# Shaping an antibody against a Streptomyces ester cyclase

The surface this antibody covers on the ester cyclase from Streptomyces spans a helix, several strand positions and the loops around them. The binder is an Fv, made of paired heavy-chain and light-chain variable domains. All structures and binding outcomes here come from a model, and none is an experimental measurement.

Target: MTAESDKALVRRFFEEVWNRNDLEAAREIVHEDYESPEGQTFAGLPGLDILAADLKLYESLYRDLKFTIDRMFVEDHAVWTVWQATGESKIHTFIDRQGEIRPQELSAQGASLTGVRDGKVASHRLLWPRSHP

Starting design: VH: QVQLVQSGAEVKKPGASVKVSCKAFGYTFNDYVIHWVRQAPGQGLEWVGWIRPMLGLTKYAQKFQGRVTMTRDTSISTAYMELSRLRSDDTAVYYCARRPLLNGFGEFDVWGQGTMVTVSS VL: DIQMTQSPSSVSASVGDRVTIACRASQDIHMFLNWYQQRPGKAPQLLIYAANSLWSGVPSRFSGSGSGTDFTLTINSLQPEDFATYYCQQAQSSPRTFGGGTKLEIK

Co-folded model of the target and the binder:
């Protein structure tokens, strides 16, 4: 178990699960006891169901949400990721110069704390800037 | 201007139920999770659970599972906590507090004024 | 469940004193620790979030430090309005848990 293997695991998590919504990849790399400290957490649910609820939350807020990794740091199987997120808001709009209602664009920098246990993703917390669409 | 305003004090007998309301002002109700925290007289703070306004999803502390129900009415920006089968040790001030839905430090940045619930025979 | 142990349970101090309050978690909570101030008869108010970040409008005499399991709240030069009860709270996992509180009394 190395820092590079933890980073590679978390890179897969962002690219395959969050960016592509690939739940088959999630079954391979996400821990059975996955928990979401600030997301949807239900007593007794399998970890994949908890993750799926979190993905549905973000799908309900944004269209085409995509994370791009800037840097990753590892300490004691805790992986800190600095990222940029892009997409379109499904909730917030503006009126353009032609008077048309348009979705606001998401473009934000943030960080995540991802916990790794038994070679699998065991927890994930997104830390958004306070002012983002 | 941001505030949470709770319903007034309640006096109940053992075995009854109480429903406390928490009305939000000055912010977008759906952007925050509402937590409920209680404080028995002279005691510390005890977490009861949370409710998300969108979809009405909840999580309860295990000690309250089966006795607490949290609901909301997003049209009036109001959250509710109902505690059933009351006992004398449920006597406490019940607070609602909000935390950001998408900001991940878990801080309760605005609290309601509290609702005293007294359970006595 | 993550237990939060807060010490001391009470402290007597004079205006102008420096006070430190300790909070220990039973397991690693990284920086997900918040501090609240509760004046008698009032709701708690957010003081510090993310271990060391002052909430808006909180005087600079308050500071927080620590990460992992050991955290400290420091008040430099106590003022009369600082006599209250202080609570730490972990936000790493559910259930959210609070320290037992530290009552700060005027000497």
């Amino acid at each position: 178990m190395t820092a590079e293997s933890d980073k590679a695991l978390v890179r897969r998590f962002f690219e395959e699960v969050w960016n592509r919504n690939d739940l088959e990849a999630a079954r391979e790399i996400v821990h059975e006891d996955y928990e979401s400290p600030e997301g949807q957490t239900f007593a007794g649910l399998p970890g994949l169901d908890i993750l799926a609820a979190d993905l549905k939350l973000y799908e309900s807020l944004y269209r085409d949400l995509k994370f791009t990794i800037d840097r990753m740091f590892v300490e004691d199987h805790a992986v800190w990721t600095v990222w940029q997120a892009t997409g379109e808001s499904k909730i917030h709009t503006f009126i353009d110069r032609q008077g048309e209602i348009r979705p606001q664009e998401l473009s934000a920098q943030g960080a995540s704390l991802t916990g790794v246990r038994d070679g699998k993703v065991a927890s994930h917390r997104l830390l958004w800037p306070r002012s983002h669409p | 201007q941001v505030q949470l305003v709770q319903s007034g004090a309640e006096v109940k007998k053992p075995g009854a139920s109480v429903k406390v309301s928490c009305k939000a002002f000055g912010y977008t109700f759906n952007d925050y999770v509402i937590h409920w925290v209680r404080q028995a007289p002279g005691q510390g703070l005890e977490w009861v659970g949370w409710i998300r306004p969108m979809l009405g999803l909840t999580k309860y502390a295990q000690k309250f599972q089966g006795r607490v129900t949290m609901t909301r009415d997003t049209s009036i920006s109001t959250a509710y906590m109902e505690l059933s089968r009351l006992r004398s040790d449920d006597t406490a001030v019940y607070y609602c507090a909000r935390r950001p839905l998408l900001n991940g430090f878990g801080e309760f940045d605005v609290w309601g004024q509290g609702t005293m619930v007294t359970v006595s025979s | 469940d993550i237990q939060m142990t807060q010490s001391p349970s009470s402290v007597s101090a004079s205006v102008g004193d420096r006070v430190t309050i300790a909070c220990r978690a039973s397991q690693d909570i990284h920086m997900f620790l918040n501090w609240y101030q509760q004046r008698p008869g009032k709701a708690p108010q957010l003081l510090i979030y993310a271990a060391n970040s002052l909430w808006s409008g909180v005087p600079s005499r308050f500071s927080g430090s620590g990460s992992g399991t050991d955290f400290t709240l420091t008040i430099n030069s106590l003022q009369p309005e600082d006599f209250a009860t202080y609570y730490c709270q972990q936000a790493q996992s559910s259930p959210r848990t609070f320290g037992g509180g530290t009552k700060l009394e005027i000497k």

Numbering runs sequentially along each chain rather than following an antibody scheme. Each step ranks a variant against the working design, the best so far.

## 1. Light-chain W55E

The model cannot place the starting design reliably, so the contacts of light-chain Trp55, in CDR-L2, are unknown. What does glutamate do here?

Prediction: The variant is far more likely to bind, by the model, and becomes the working design. Glu55 forms a salt bridge with target Arg130, a pairing of opposite charges that probably helps settle the antibody's position.

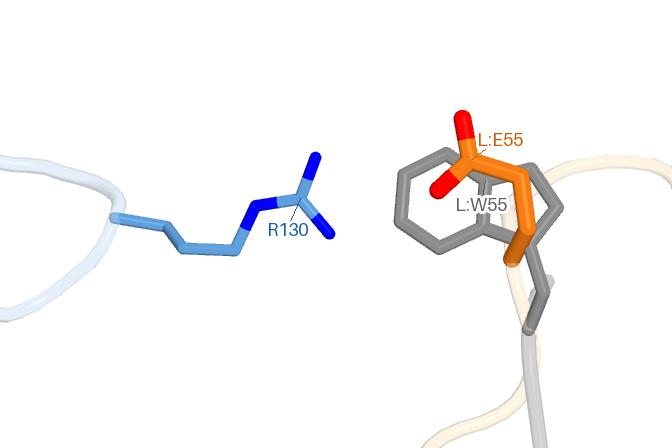
Light-chain W55E is shown with target Arg130, with the old side chain gray, the new one orange and the target blue. Dashes in these pictures mark polar contacts in a single prediction; the text counts only contacts that most of the models share.

## 2. Light-chain Q92E

Light-chain Gln92, in CDR-L3, makes a backbone hydrogen bond to target Arg125. How does similarly sized, negatively charged glutamate compare?

Prediction: The swap is predicted to be beneficial and is kept. The hydrogen bond stays, and a new salt bridge to the same arginine is the likely source of the gain.

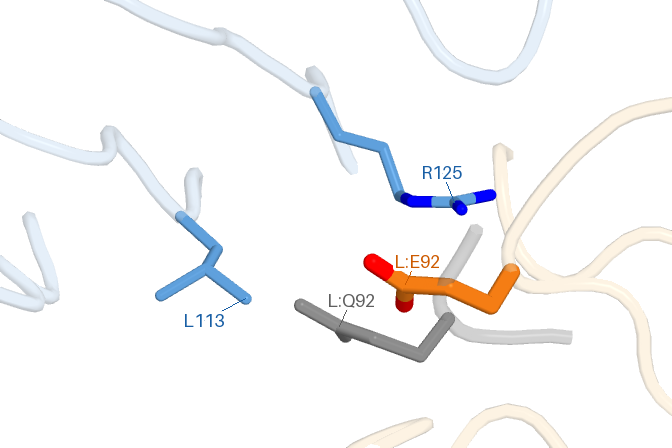
Light-chain Q92E is shown with target Leu113 and Arg125.

## 3. Heavy-chain N30I and N103D, light-chain M31I

Heavy-chain Asn30 (CDR-H1) has no stable contact, heavy-chain Asn103 (CDR-H3) hydrogen-bonds backbone to backbone with target Trp128, and light-chain Met31 (CDR-L1) rests on target Trp80. What if all three change?

Prediction: The combination greatly outperforms the working design in silico and replaces it. Heavy-chain Ile30 meets target His92, heavy-chain Asp103 keeps the backbone bond despite nearing negatively charged target Glu38, and light-chain Ile31 has no lasting contact.

The antibody also shifts, bringing heavy-chain Met54 against target Leu61 and giving light-chain Ser94 a backbone bond with target Pro37, while some CDR-H3 packing is lost. The new fit may explain the gain, but no single swap can be credited.

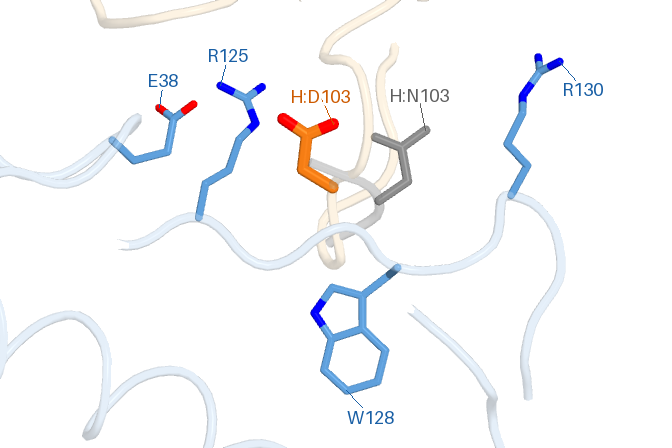
Heavy-chain N103D is shown with target Glu38, Arg125, Trp128 and Arg130.

## 4. Heavy-chain I30K and R99K, light-chain F32V

Heavy-chain Ile30 touches target His92, heavy-chain Arg99 (CDR-H3) forms a salt bridge with target Glu38, and light-chain Phe32 (CDR-L1) lies against target Arg125 and Leu127. How do two lysines and a valine fare?

Prediction: By the model, this variant is far less likely to bind, and it is dropped. With no dependable placement on the target, its contacts cannot show which swap is responsible.

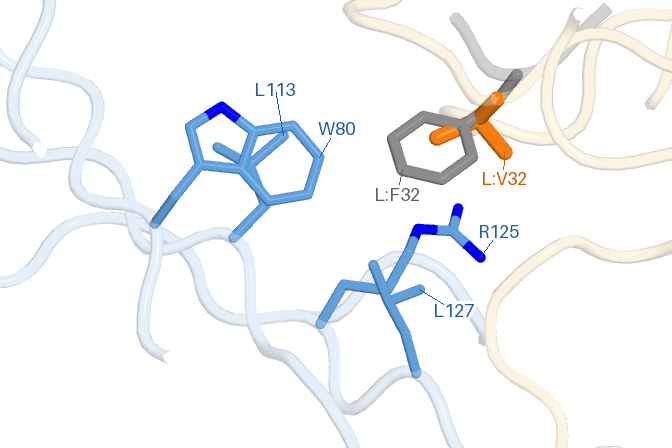
Light-chain F32V is shown with target Trp80, Leu113, Arg125 and Leu127.

## 5. Light-chain E92I

In the shifted working design, light-chain Glu92 holds target Arg125 only through a backbone hydrogen bond. What happens with isoleucine?

Prediction: The swap is predicted to be very harmful, so Glu92 stays. The bond to Arg125 survives, but light-chain Ser94 loses its bond with target Pro37. Contacts gained elsewhere, including a salt bridge from heavy-chain Asp103 to target Arg125, do not compensate. A branched, nonpolar side chain may suit this charged neighbourhood poorly.

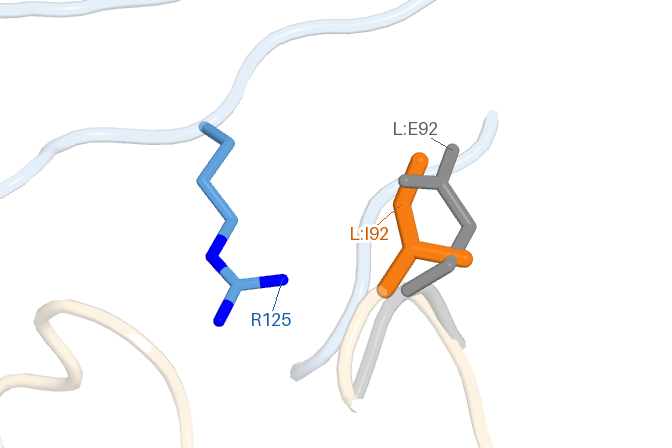
Light-chain E92I is shown with target Arg125.

## 6. Light-chain R96L

Light-chain Arg96, in CDR-L3, forms a salt bridge with target Glu38 but also sits near positively charged target Arg125. What does uncharged leucine change?

Prediction: It underperforms in silico and is set aside. Leu96 makes no consistent target contact, suggesting that the lost salt bridge outweighs any relief from repulsion.

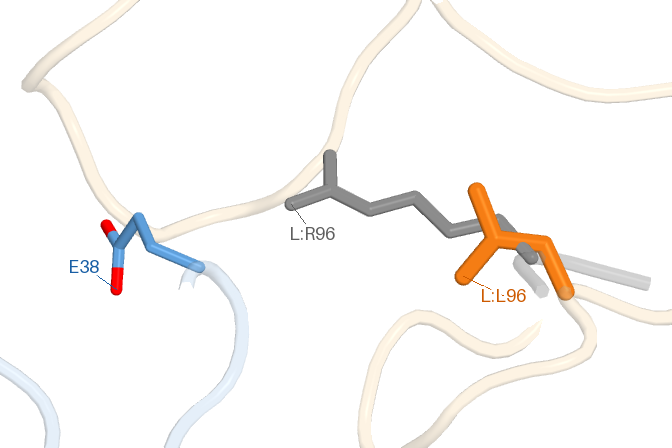
Light-chain R96L is shown with target Glu38.

## 7. Light-chain R96W

What if bulky tryptophan replaces light-chain Arg96, the partner of target Glu38?

Prediction: The swap is predicted to be deleterious, and arginine remains. Trp96 only grazes target Pro37 and Glu38, so bulk appears to be no substitute for positive charge.

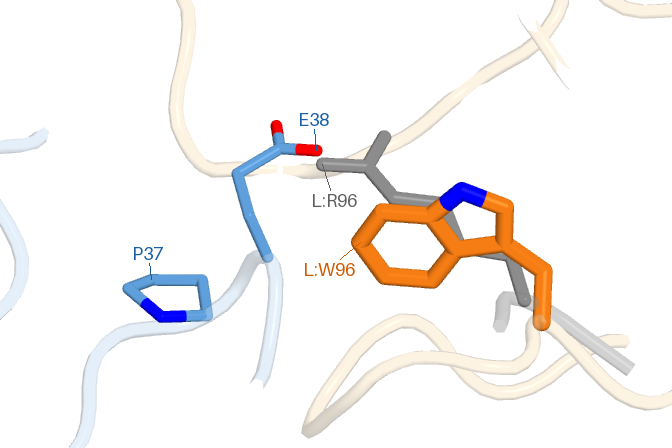
Light-chain R96W is shown with target Pro37 and Glu38.

## 8. Heavy-chain R99S

Heavy-chain Arg99 both leans on target Glu38 and pairs with its charge. How does little serine compare?

Prediction: Binding becomes far less likely, by the model, and Arg99 is retained. Ser99 has no regular contact with the target, and heavy-chain Leu101 leaves target Leu57. Arginine's reach and charge probably both matter.

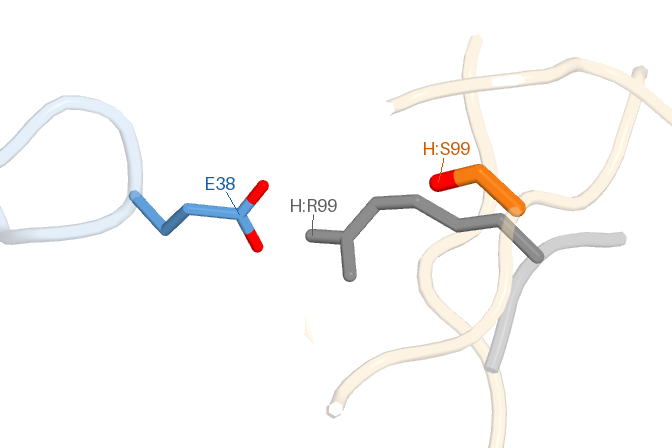
Heavy-chain R99S is shown with target Glu38.

## 9. Heavy-chain L102Y

Heavy-chain Leu102, in CDR-H3, sits among target Tyr58, Tyr62 and Trp128. What comes of putting another aromatic ring there?

Prediction: Tyrosine underperforms by a wide margin in silico and is rejected. It contacts target Leu61, Trp128 and His132, with a backbone hydrogen bond to Trp128, but leaves both target tyrosines. Neighbouring heavy-chain Asp103 loses its own backbone bond. The ring seems too large for the space leucine fills.

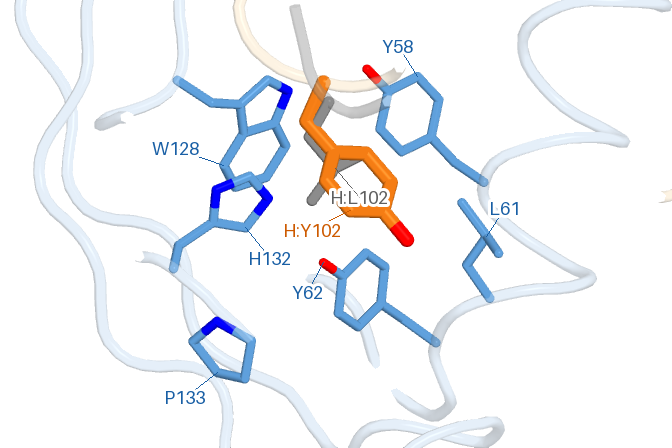
Heavy-chain L102Y is shown with target Tyr58, Leu61, Tyr62, Trp128 and His132.

## 10. Light-chain F32L

The ring of light-chain Phe32 covers target Arg125 and Leu127. How does leucine, also hydrophobic, perform?

Prediction: This swap is predicted to be strongly deleterious and is not kept. Leu32 reaches only Arg125, and heavy-chain Met54 parts from target Leu61 and Ile91. A broad, flat ring may be needed to span this patch and hold the antibody's orientation.

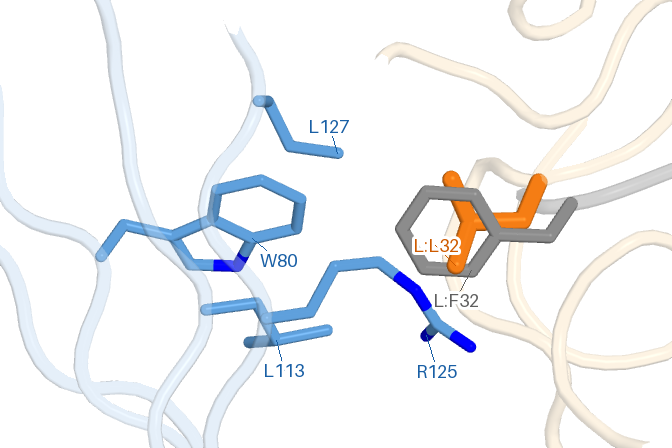
Light-chain F32L is shown with target Trp80, Leu113, Arg125 and Leu127.

## 11. Heavy-chain I30T and D103N, light-chain R96M

Heavy-chain Ile30 touches target His92, heavy-chain Asp103 bonds to target Trp128 near target Glu38, and light-chain Arg96 pairs with that glutamate. What do threonine, asparagine and methionine do together?

Prediction: The trio is less likely to bind, by the model, and the working design stands. Asn103 keeps the backbone bond without the charge repulsion, while Thr30 and Met96 fall out of contact. The missing salt bridge may contribute, as in steps 6 and 7, but the effects cannot be separated.

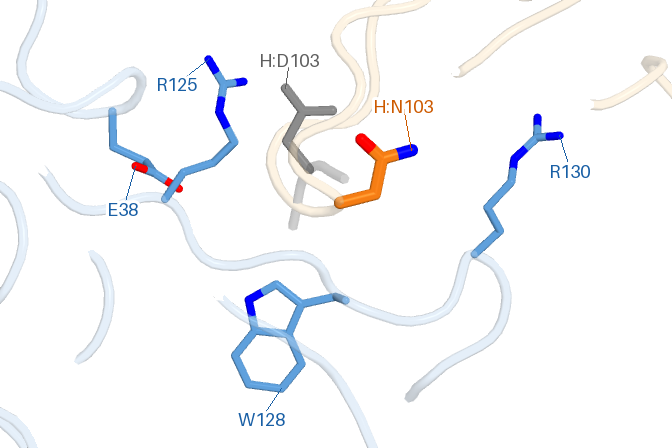
Heavy-chain D103N is shown with target Glu38, Arg125, Trp128 and Arg130.

## 12. Heavy-chain D103G

Heavy-chain Asp103 bonds to target Trp128 through its backbone, while its charge lies near target Glu38. What if the side chain is removed?

Prediction: Glycine is predicted to be highly harmful, so aspartate stays. Gly103 merely brushes target Trp128 and Pro129, and heavy-chain Gly104 loses its backbone bond to target Arg125. Consecutive glycines may leave the loop too flexible to hold these bonds.

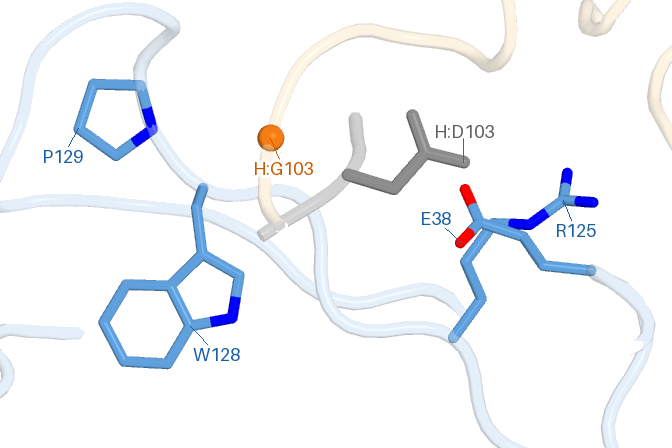
Heavy-chain D103G is shown with target Glu38, Arg125, Trp128 and Pro129.

## 13. Heavy-chain R52S, D103N and G104P

Heavy-chain Arg52 (CDR-H2) skims target Glu38 and Leu57, while heavy-chain Asp103 and Gly104 make backbone bonds to target Trp128 and Arg125, respectively. How does this combination rank?

Prediction: It severely underperforms in silico and is discarded. The model finds no reliable arrangement for the complex. Proline restricts the backbone and lacks an amide hydrogen, so it could distort CDR-H3, though it is not tested alone.

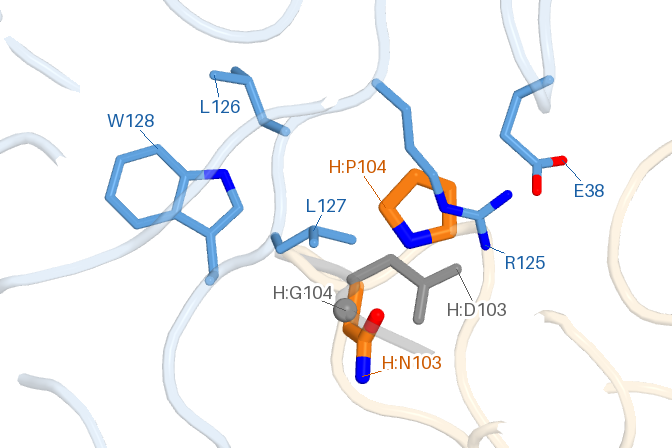
Heavy-chain G104P and D103N are overlaid on the working design's pose, with target Glu38, Arg125, Leu126, Leu127 and Trp128.

## 14. Heavy-chain R52D, R99S and L101I

Heavy-chain Arg52 lightly touches target Glu38 and Leu57, heavy-chain Arg99 pairs with that glutamate, and heavy-chain Leu101 (CDR-H3) rests on target Leu57 and Leu61. What follows from replacing all three?

Prediction: The model rates the variant far less likely to bind, and it goes no further. Its position on the target is uncertain. R99S alone is very costly in step 8 and could suffice here, leaving the other swaps unresolved.

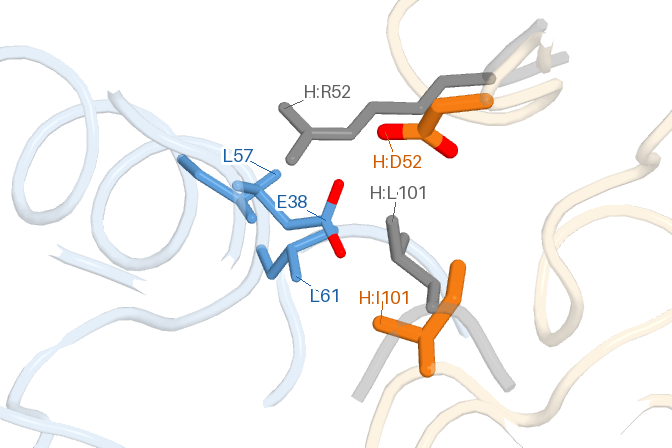
Heavy-chain L101I and R52D are overlaid on the working design's pose, with target Glu38, Leu57 and Leu61.

## 15. Heavy-chain D103L

Heavy-chain Asp103 lies near target Glu38 and bonds to the backbone of target Trp128. What about leucine, similar in shape but nonpolar?

Prediction: Leucine is predicted to be severely deleterious and is passed over. No trustworthy structure emerges to explain why. One possibility is that these charged surroundings favor a polar side chain.

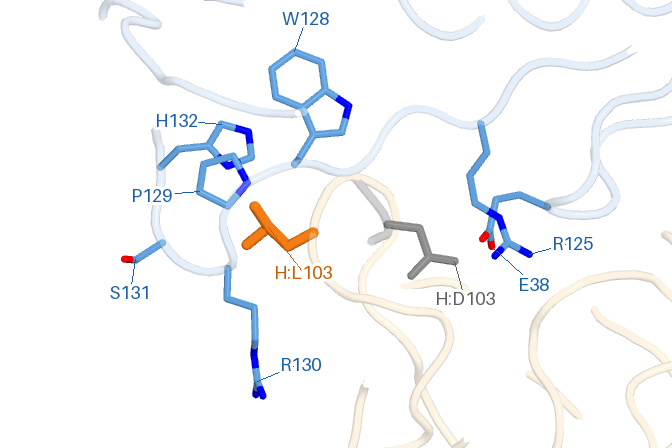
Heavy-chain D103L is shown with target Glu38, Arg125, Trp128 and Arg130.

## 16. Light-chain F32T

Light-chain Phe32 lies across target Arg125 and Leu127. How does small, polar threonine fare?

Prediction: In silico it greatly underperforms phenylalanine, which remains. Thr32 hardly reaches Arg125, and heavy-chain Met54 again loses target Leu61 and Ile91. As with leucine, the missing ring is the likely cause.

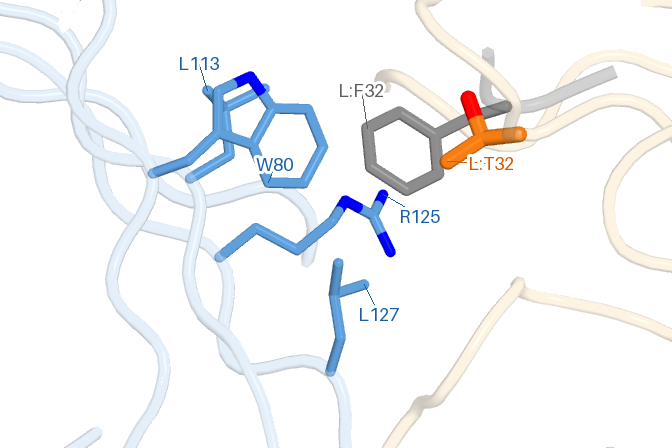
Light-chain F32T is shown with target Trp80, Leu113, Arg125 and Leu127.

## 17. Light-chain P95Q

Light-chain Pro95, in CDR-L3, makes only glancing contact with target Thr41. What does glutamine do in its place?

Prediction: The swap is predicted to be harmful, so proline is kept. Gln95 finds no stable partner on the target, and light-chain Ser94 loses its backbone bond with target Pro37. Proline probably serves by shaping the loop.

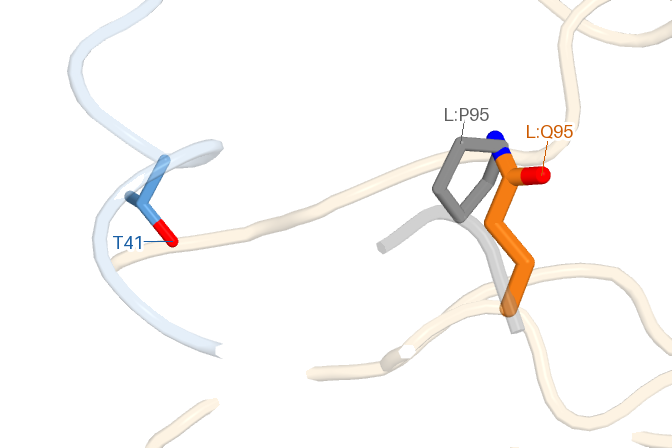
Light-chain P95Q is shown with target Thr41.

## Which design ranks highest?

The design from step 3 leads the series and is far more likely to bind than the start, by the model, which is confident in its interface. It carries heavy-chain N30I and N103D with light-chain M31I, W55E and Q92E.

Final design: VH: QVQLVQSGAEVKKPGASVKVSCKAFGYTFIDYVIHWVRQAPGQGLEWVGWIRPMLGLTKYAQKFQGRVTMTRDTSISTAYMELSRLRSDDTAVYYCARRPLLDGFGEFDVWGQGTMVTVSS VL: DIQMTQSPSSVSASVGDRVTIACRASQDIHIFLNWYQQRPGKAPQLLIYAANSLESGVPSRFSGSGSGTDFTLTINSLQPEDFATYYCQQAESSPRTFGGGTKLEIK

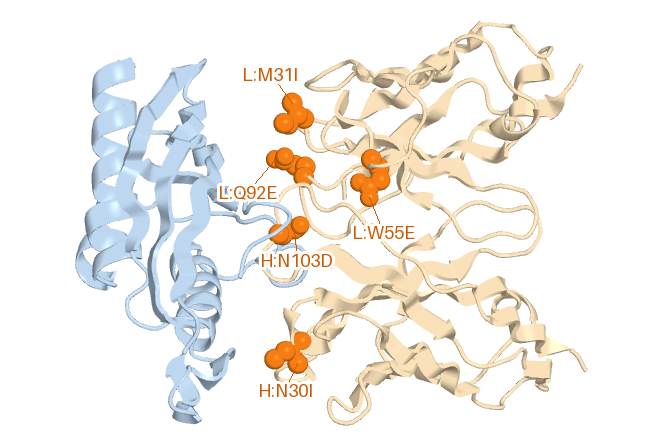
The final complex shows the target in pale blue, the binder in pale orange and the side chains that differ from the start as orange spheres.

## What does this target want from a binder?

The predictions favor complementary charges. Target Glu38 is met by heavy-chain Arg99 and light-chain Arg96, and target Arg130 by light-chain Glu55 and heavy-chain Glu107. Beside target Arg125, glutamate is the best residue tried at light-chain position 92.

They also favor closely fitted hydrophobic side chains: light-chain Phe32 over target Arg125 and Leu127, and heavy-chain Leu102 among the target's aromatic rings. Heavy-chain Ile30, Met54 and Leu101 add packing, though none is tested alone.

Loop shape appears to matter too. Heavy-chain Asp103 and Gly104 make backbone bonds to the target, and light-chain Pro95 seems to position its neighbour for another. The predictions argue against removing either arginine paired with target Glu38, shrinking light-chain Phe32, enlarging heavy-chain Leu102, or putting glycine or leucine at heavy-chain position 103.